# A Minibinder Against a STAS Domain-Containing Protein

The target was a STAS domain-containing protein from Natroniella sulfidigena.

Target sequence: MGVEVEKRNSRRVIISPEDKIDLSNSYGFEKKLQAAYEQGYDEIIVDFKDVERIDTSGLGKLLLFYKKLRERNGELQIINLTNDYIKRMFKIIKLNKIIKIEELEN

Starting binder: MSDAVVDLLIVLAELAPRAPIEKVEETAKKKVDYYIEHSNLSDEEIEELKAFAENYVKFIREQRQ

Predicted complex (target, then binder):
């Protein structure tokens, strides 16, 4: 009788928010994150190509789901962060030390 | 990265949209003290926690100008 090792396939999803992630629309963003999390995605990638603004409410959602994913050995990542103001904000609060951010690695 | 840093930032991120900066700063200081007292943080982890708290409050002040 051999030892059966069950491995789960890594599952990825890309979520592409619109121009802002703030208190006025963070509920919709949160719902997309929660749905992906509940569907068992191991990696959630947030595509910032269209994002022009994010406030602390949106930041809180990113951090919350980072923590939820990490607790089950998943990962939350940010890609296409091209907005200079948001890049500056994320560097000031050192978000790149917590969440993998393609544009701020190094 | 200690769990205290992430937990602190989540608390402040949820509080900030609903509170004046003075309350956010007060909460940050209280939470830092709480985690230092109730978590077995190394000196390095304590400095990290303080730095994240300070940087976050600084950012909120700048955002609200």
């Amino acid at each position: 009788m051999g030892v059966e090792v069950e491995k789960r396939n890594s599952r990825r999803v890309i979520i592409s928010p619109e121009d802002k992630i703030d208190l006025s629309n963070s509920y919709g963003f949160e719902k997309k994150l929660q749905a992906a999390y509940e569907q068992g995605y191991d990696e959630i990638i947030v595509d910032f190509k269209d994002v022009e603004r994010i406030d602390t409410s949106g930041l809180g959602k990113l951090l919350l789901f980072y923590k939820k994913l990490r607790e089950r050995n998943g990962e939350l990542q940010i890609i296409n962060l091209t907005n200079d103001y948001i890049k500056r904000m994320f560097k000031i609060i050192k978000l790149n030390k917590i969440i993998k951010i393609e544009e701020l690695e190094n | 990265m200690s769990d205290a840093v992430v937990d602190l930032l989540i608390v402040l991120a949820e509080l900030a949209p609903r509170a004046p900066i003075e309350k956010v700063e007060e909460t940050a200081k209280k939470k830092v003290d709480y985690y230092i007292e109730h978590s077995n943080l190394s000196d390095e982890e304590i400095e990290e926690l303080k730095a994240f708290a300070e940087n976050y409050v600084k950012f909120i002040r700048e955002q609200r100008q």

Nothing here was measured: all structures were predicted, and each effect was judged by comparing how the model rated the interfaces.

## Binder position 56 and the start of helix 1

The first step combined Y56R and E62A in binder helix 3, and the calculation strongly disfavored it. Binder Y56 had rested against target L59, while binder E62 only grazed target I92. After the changes, the model could not place the binder reliably. A charged arginine facing a leucine seemed the likelier cause, although the two changes were not separated.

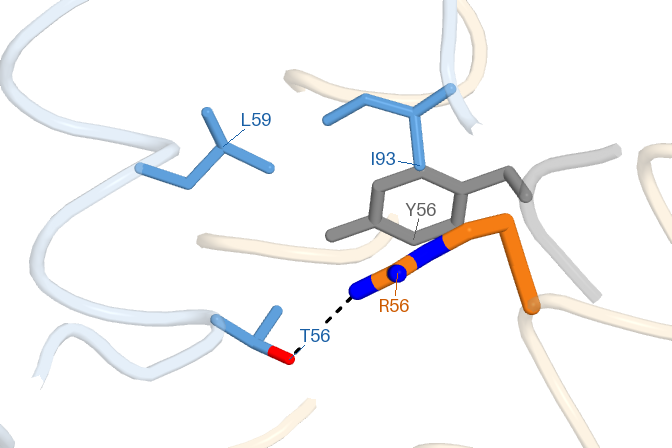
Binder change Y56R near target T56, L59 and I93, with the old side chain gray, the new one orange and the target's residues blue. Throughout, dashed lines are the polar contacts of just the one model drawn; the text counts only contacts that most of the models share.

V6I, in binder helix 1, left predicted affinity about where it was. The valine had touched target Y66, and the isoleucine, larger by one carbon, also reached target K67 and I98. The wider contact brought no evident gain, and the starting design remained the parent sequence.

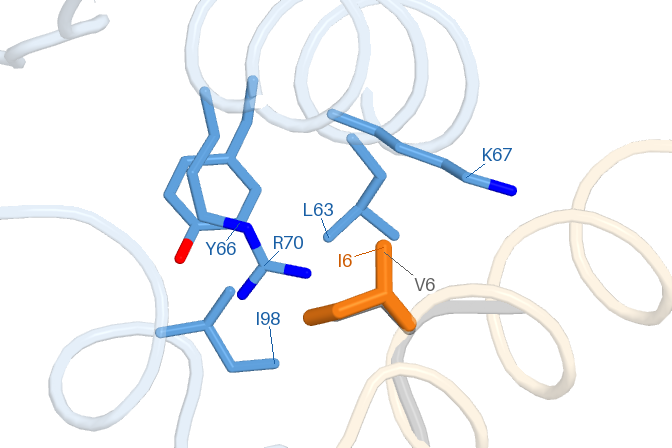
Binder change V6I with target L63, Y66, K67, R70 and I98.

With V5R and D7H in the same helix, the binder ranked far worse. The arginine lay against target I98, which the valine had scarcely reached. The histidine stayed beside target K67 but gave up the salt bridge made by binder D7, as expected of a mostly neutral side chain. Binder L9 gained contact with target L63, while binder M1 and A16 lost their contacts. The missing charge pair was a plausible cost, but the arginine could have contributed too.

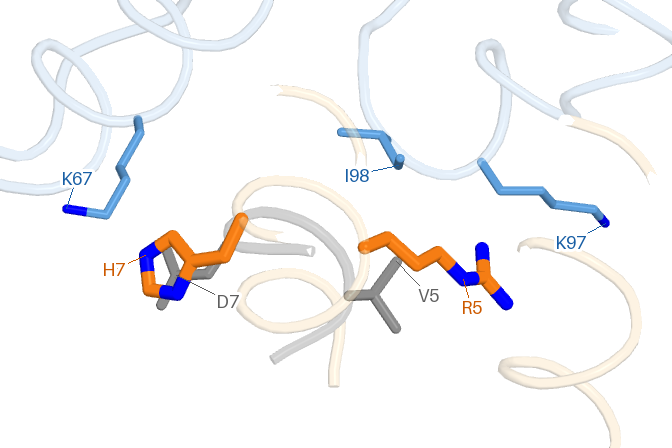
Binder changes V5R and D7H beside target K67, K97 and I98.

Y56Q, made alone in the binder, gave a much lower predicted affinity. The tyrosine's contact with target L59 gave way to a complex with no dependable arrangement. Glutamine is polar but uncharged, so the result suggested that removing nonpolar surface here was damaging even without adding a charge.

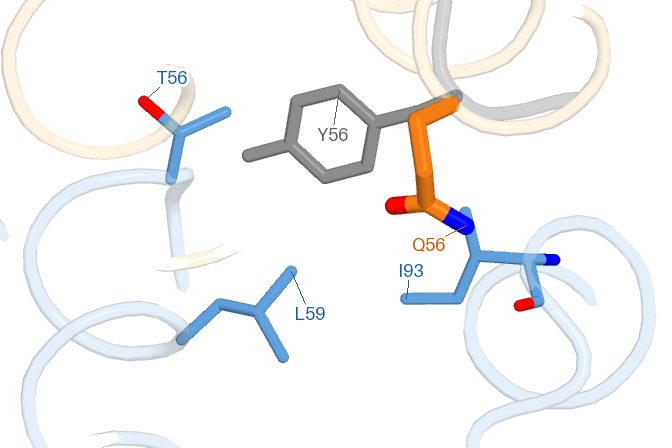
Binder change Y56Q, laid onto the parent's pose, with target T56, L59 and I93.

## Along the face of helix 3

The next step made three binder changes, R18H, F52Y and F59L, and was favored by the calculation. Position 18, in a loop, made no lasting contact before or after. At position 52, tyrosine kept the ring's contacts with target K94 and I98, lost that with K97, and added a hydrogen bond to the K94 backbone. At position 59, leucine retained target M89 and I93 and also reached T56.

Elsewhere, binder L9 met target L63, binder P17 met target L23, and binder Y56 formed a hydrogen bond to the backbone of target T56, which binder A16 no longer touched. No single change could be credited, and all three entered the parent sequence.

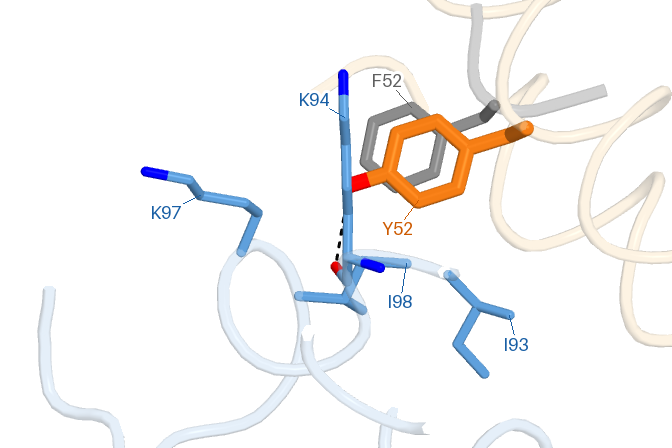
Binder change F52Y among target I93, K94, K97 and I98.

Adding D3P and Q63M to the binder raised predicted affinity again. The proline, near the start of helix 1, gave up a salt bridge with target R70 and found no steady partner. Binder Q63 had formed hydrogen bonds to the backbone of target I54 and T56, whereas the methionine lay against target D55, T56 and M89.

Binder K58 and L59 also gained target I92, and binder A16 regained target T56. Binder Y56 lost its hydrogen bond and its contact with target L59, and binder L59 left target T56. The new nonpolar contacts may have outweighed the lost polar ones, though proline is also often comfortable at the start of a helix. Both changes were carried forward.

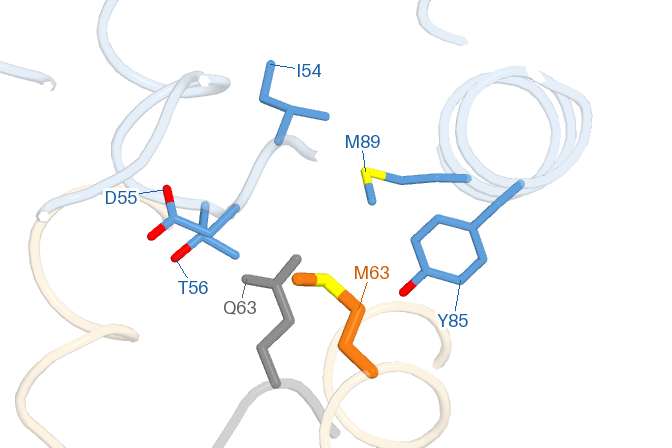
Binder change Q63M with target I54, D55, T56, Y85 and M89.

Together, Y52F, Y56L and L59F made the design much less likely to bind, by the model. In the parent sequence, binder Y52 had bonded to the backbone of target K94, binder Y56 had touched target T56, and binder L59 had covered target M89, I92 and I93. The variant had no trustworthy placement. Both phenylalanines had been present in the starting design, which cast suspicion on the branched leucine at position 56, or on the combination, without proving either.

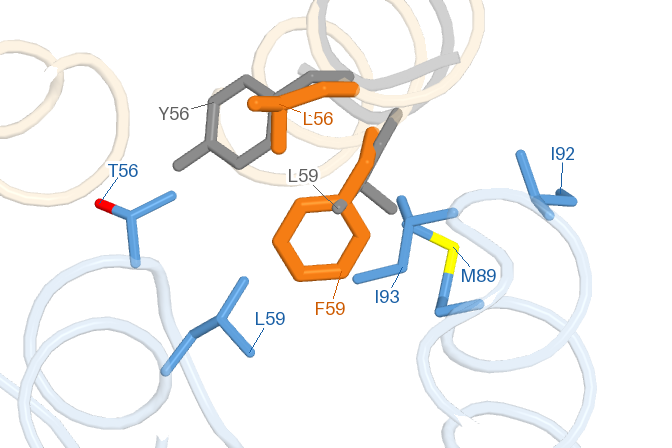
Binder changes L59F and Y56L facing target T56, L59, M89, I92 and I93.

## Helix 1 and the ring at position 52

The binder pair V6I and R64Q was neither favored nor disfavored. Isoleucine again kept target Y66 and added I98, while neither residue at binder position 64 engaged the target consistently. Binder P17 gained target S57, but binder L9 lost target L63 and binder Y52 lost its hydrogen bond. That bond therefore did not appear indispensable. The parent sequence stayed as it was.

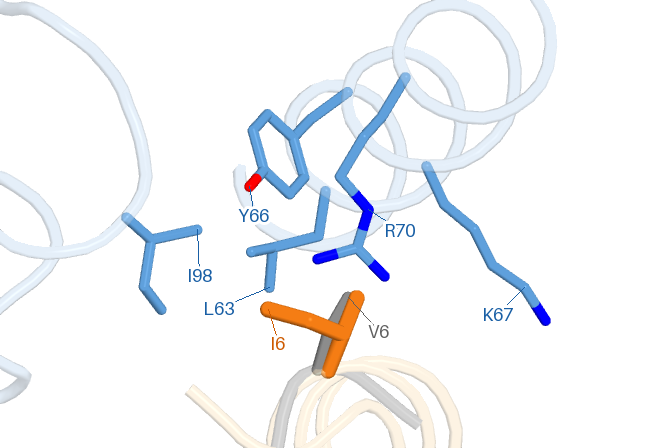
Binder change V6I beside target L63, Y66, K67, R70 and I98.

L9M, I10W and Y52W in the binder were predicted to destabilize the complex greatly. The methionine kept target L63 and added I98, and binder W10 added target Y66 to the isoleucine's partners, L63, L64 and K67. Binder W52 left target K94 and I98 for I93, bonding to its backbone.

Although binder A13 gained target L63, the salt bridge from binder D7 to target K67 disappeared, as did the contacts of binder V6 and A16. The bulky indole rings may have made their own contacts at the expense of their neighbors' fit.

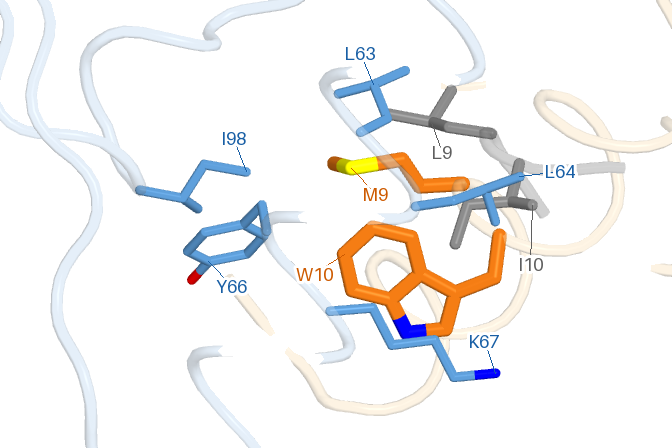
Binder changes I10W and L9M with target L63, L64, Y66, K67 and I98.

A binder carrying V6Q, Y52R and L59M ranked far below the parent sequence. The replaced residues had served separate patches: binder V6 at target Y66, binder Y52 at target K94 and I98, and binder L59 at target M89, I92 and I93. No convincing complex emerged, so there were no new contacts to interpret. An arginine near target K94 and K97 could have been repelled, but this step did not isolate it.

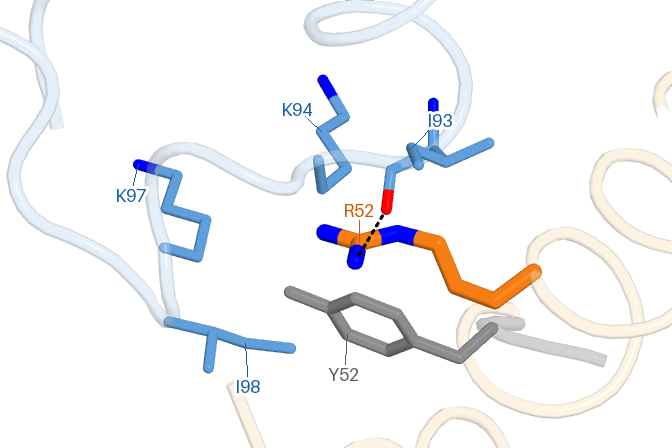
Binder change Y52R near target I93, K94, K97 and I98.

## The target surfaces at L59 and K67

The single binder change Y56M was predicted to stabilize the complex. In this parent the tyrosine had touched only target T56, whereas methionine reached the hydrophobic target residues L59 and I93. Binder N55 also gained target I93, and binder E62 gained target M89 and I92.

A flexible, unbranched, nonpolar chain apparently suited this site. That reading fit the poor result with glutamine, as well as those with arginine and leucine in their respective combinations. M56 joined the parent sequence.

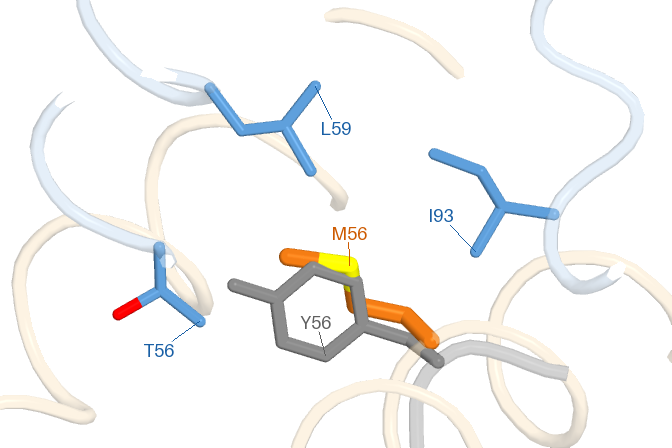
Binder change Y56M with target T56, L59 and I93.

Predicted affinity fell sharply with binder changes D7E, I10E and K58F. The longer acid at position 7 only brushed target K67, and the salt bridge passed to binder E10, which kept target L64 but lost L63. Binder F58 touched target I92 as the lysine had. Binder P17 gained target L23, but binder L9, Y52 and E62 lost target L63, I98 and M89, respectively. The relocated salt bridge did not rescue the design, perhaps because it put a carboxylate beside the target's leucines.

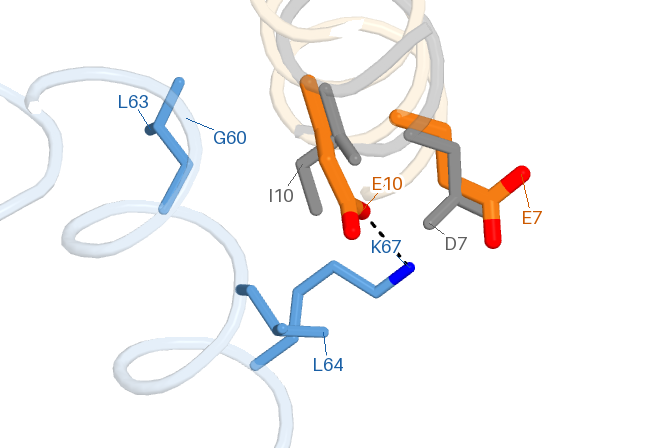
Binder changes I10E and D7E beside target G60, L63, L64 and K67.

On its own, binder L59F ranked about level with the parent sequence. The ring kept target M89 and I93 and exchanged target I92 for T56 and L59. Binder A13 gained target T56, while binder N55 lost both its contact and its backbone hydrogen bond with target I92. The site seemed to accept either hydrophobic shape, and leucine was retained.

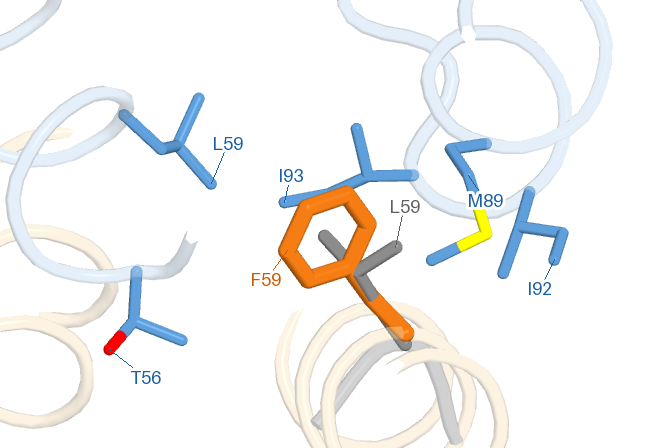
Binder change L59F among target T56, L59, M89, I92 and I93.

The calculation strongly disfavored the binder pair I10F and K58N. Phenylalanine kept target L63 and K67 but traded L64 for Y66 and I98, and the shorter asparagine lost the lysine's contact with target I92. Binder M1, L9 and A13 found new partners, while binder V6 lost target Y66 and binder D7 lost its salt bridge. Those same losses had accompanied tryptophan at position 10, suggesting that a ring there displaced helix 1, although neither ring was tried alone.

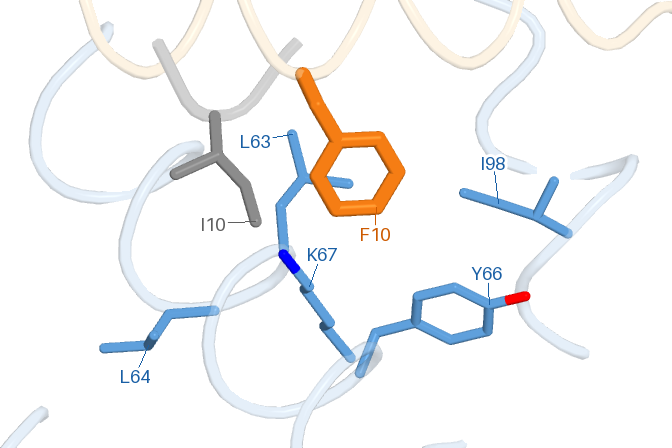
Binder change I10F with target L63, L64, Y66, K67 and I98.

## Around target M89

With D7Y and M63W, the binder was less likely to bind, by the model. The tyrosine lay against target K67 without the aspartate's salt bridge. The tryptophan kept the methionine's partners, target I54, D55, T56 and M89, and added target L59 and a hydrogen bond to the I54 backbone. The lost charge pair may have outweighed these additions, though a cost from the larger ring could not be excluded.

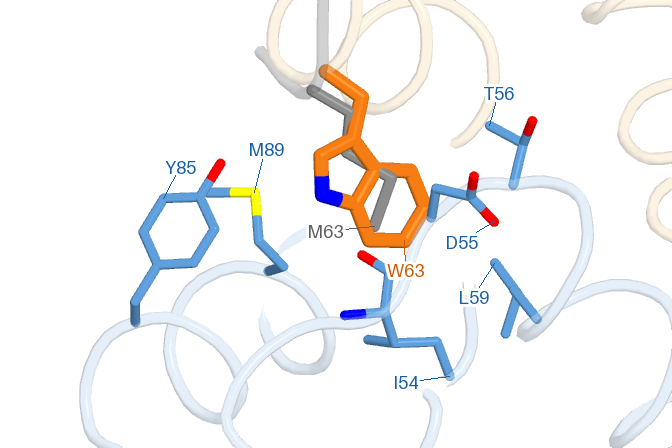
Binder change M63W near target I54, D55, T56, L59, Y85 and M89.

Binder L59R, made alone, ranked far worse. Leucine had sat against target M89, I92 and I93, and with arginine the model found no reliable way to dock the binder. Since phenylalanine had been tolerated, the penalty probably came from burying a charge in this nonpolar patch more than from size.

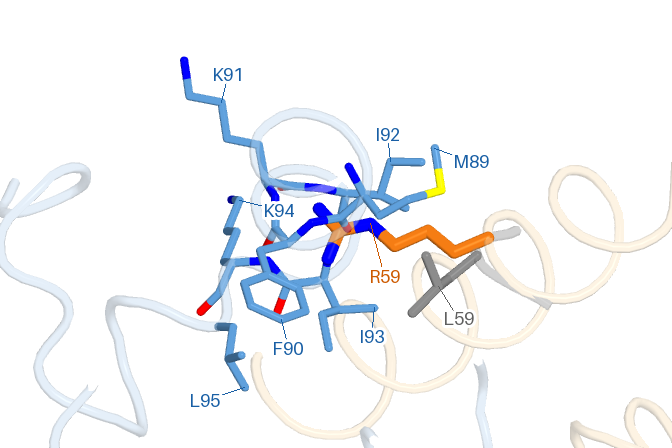
Binder change L59R, laid onto the parent's pose, with target M89, F90, K91, I92, I93, K94 and L95.

## The whole interface

The best design carried D3P, R18H, F52Y, Y56M, F59L and Q63M. It ranked far better than the starting binder, and its interface was predicted with confidence.

Final binder: MSPAVVDLLIVLAELAPHAPIEKVEETAKKKVDYYIEHSNLSDEEIEELKAYAENMVKLIREMRQ

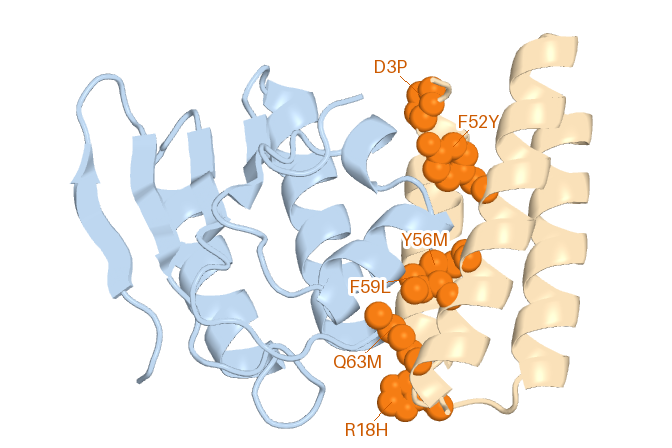
The final complex, with the target pale blue, the binder pale orange and the side chains that differ from the start as orange spheres.

The predictions favored a largely nonpolar face on binder helix 3. The clearest evidence was for methionine at position 56, against target L59 and I93, and for leucine or phenylalanine at position 59, against target M89 and I93. Binder Y52, beside target K94 and I98, and binder M63, spanning target I54 to T56 and M89, each arrived within a favored combination. Around them, binder N55 bonded to the backbone of target I92, binder K58 touched the same residue, and binder E62 formed a salt bridge with target R88.

On binder helix 1, the favored designs had aliphatic side chains of moderate size: valine at position 6 against target Y66, with isoleucine tolerated, and L9 and I10 over target L63. They also kept aspartate at position 7, paired with target K67. Every step that lost this pair ranked worse, though always with other changes present.

The predictions argued most directly against glutamine at binder position 56 and arginine at 59. Combined changes also cautioned against arginine or leucine at 56, a ring or an acid at 10, and tryptophan or arginine at 52. Larger side chains often touched more of the target without ranking better, and the model preferred nonpolar residues that fitted while leaving binder D7 paired with target K67.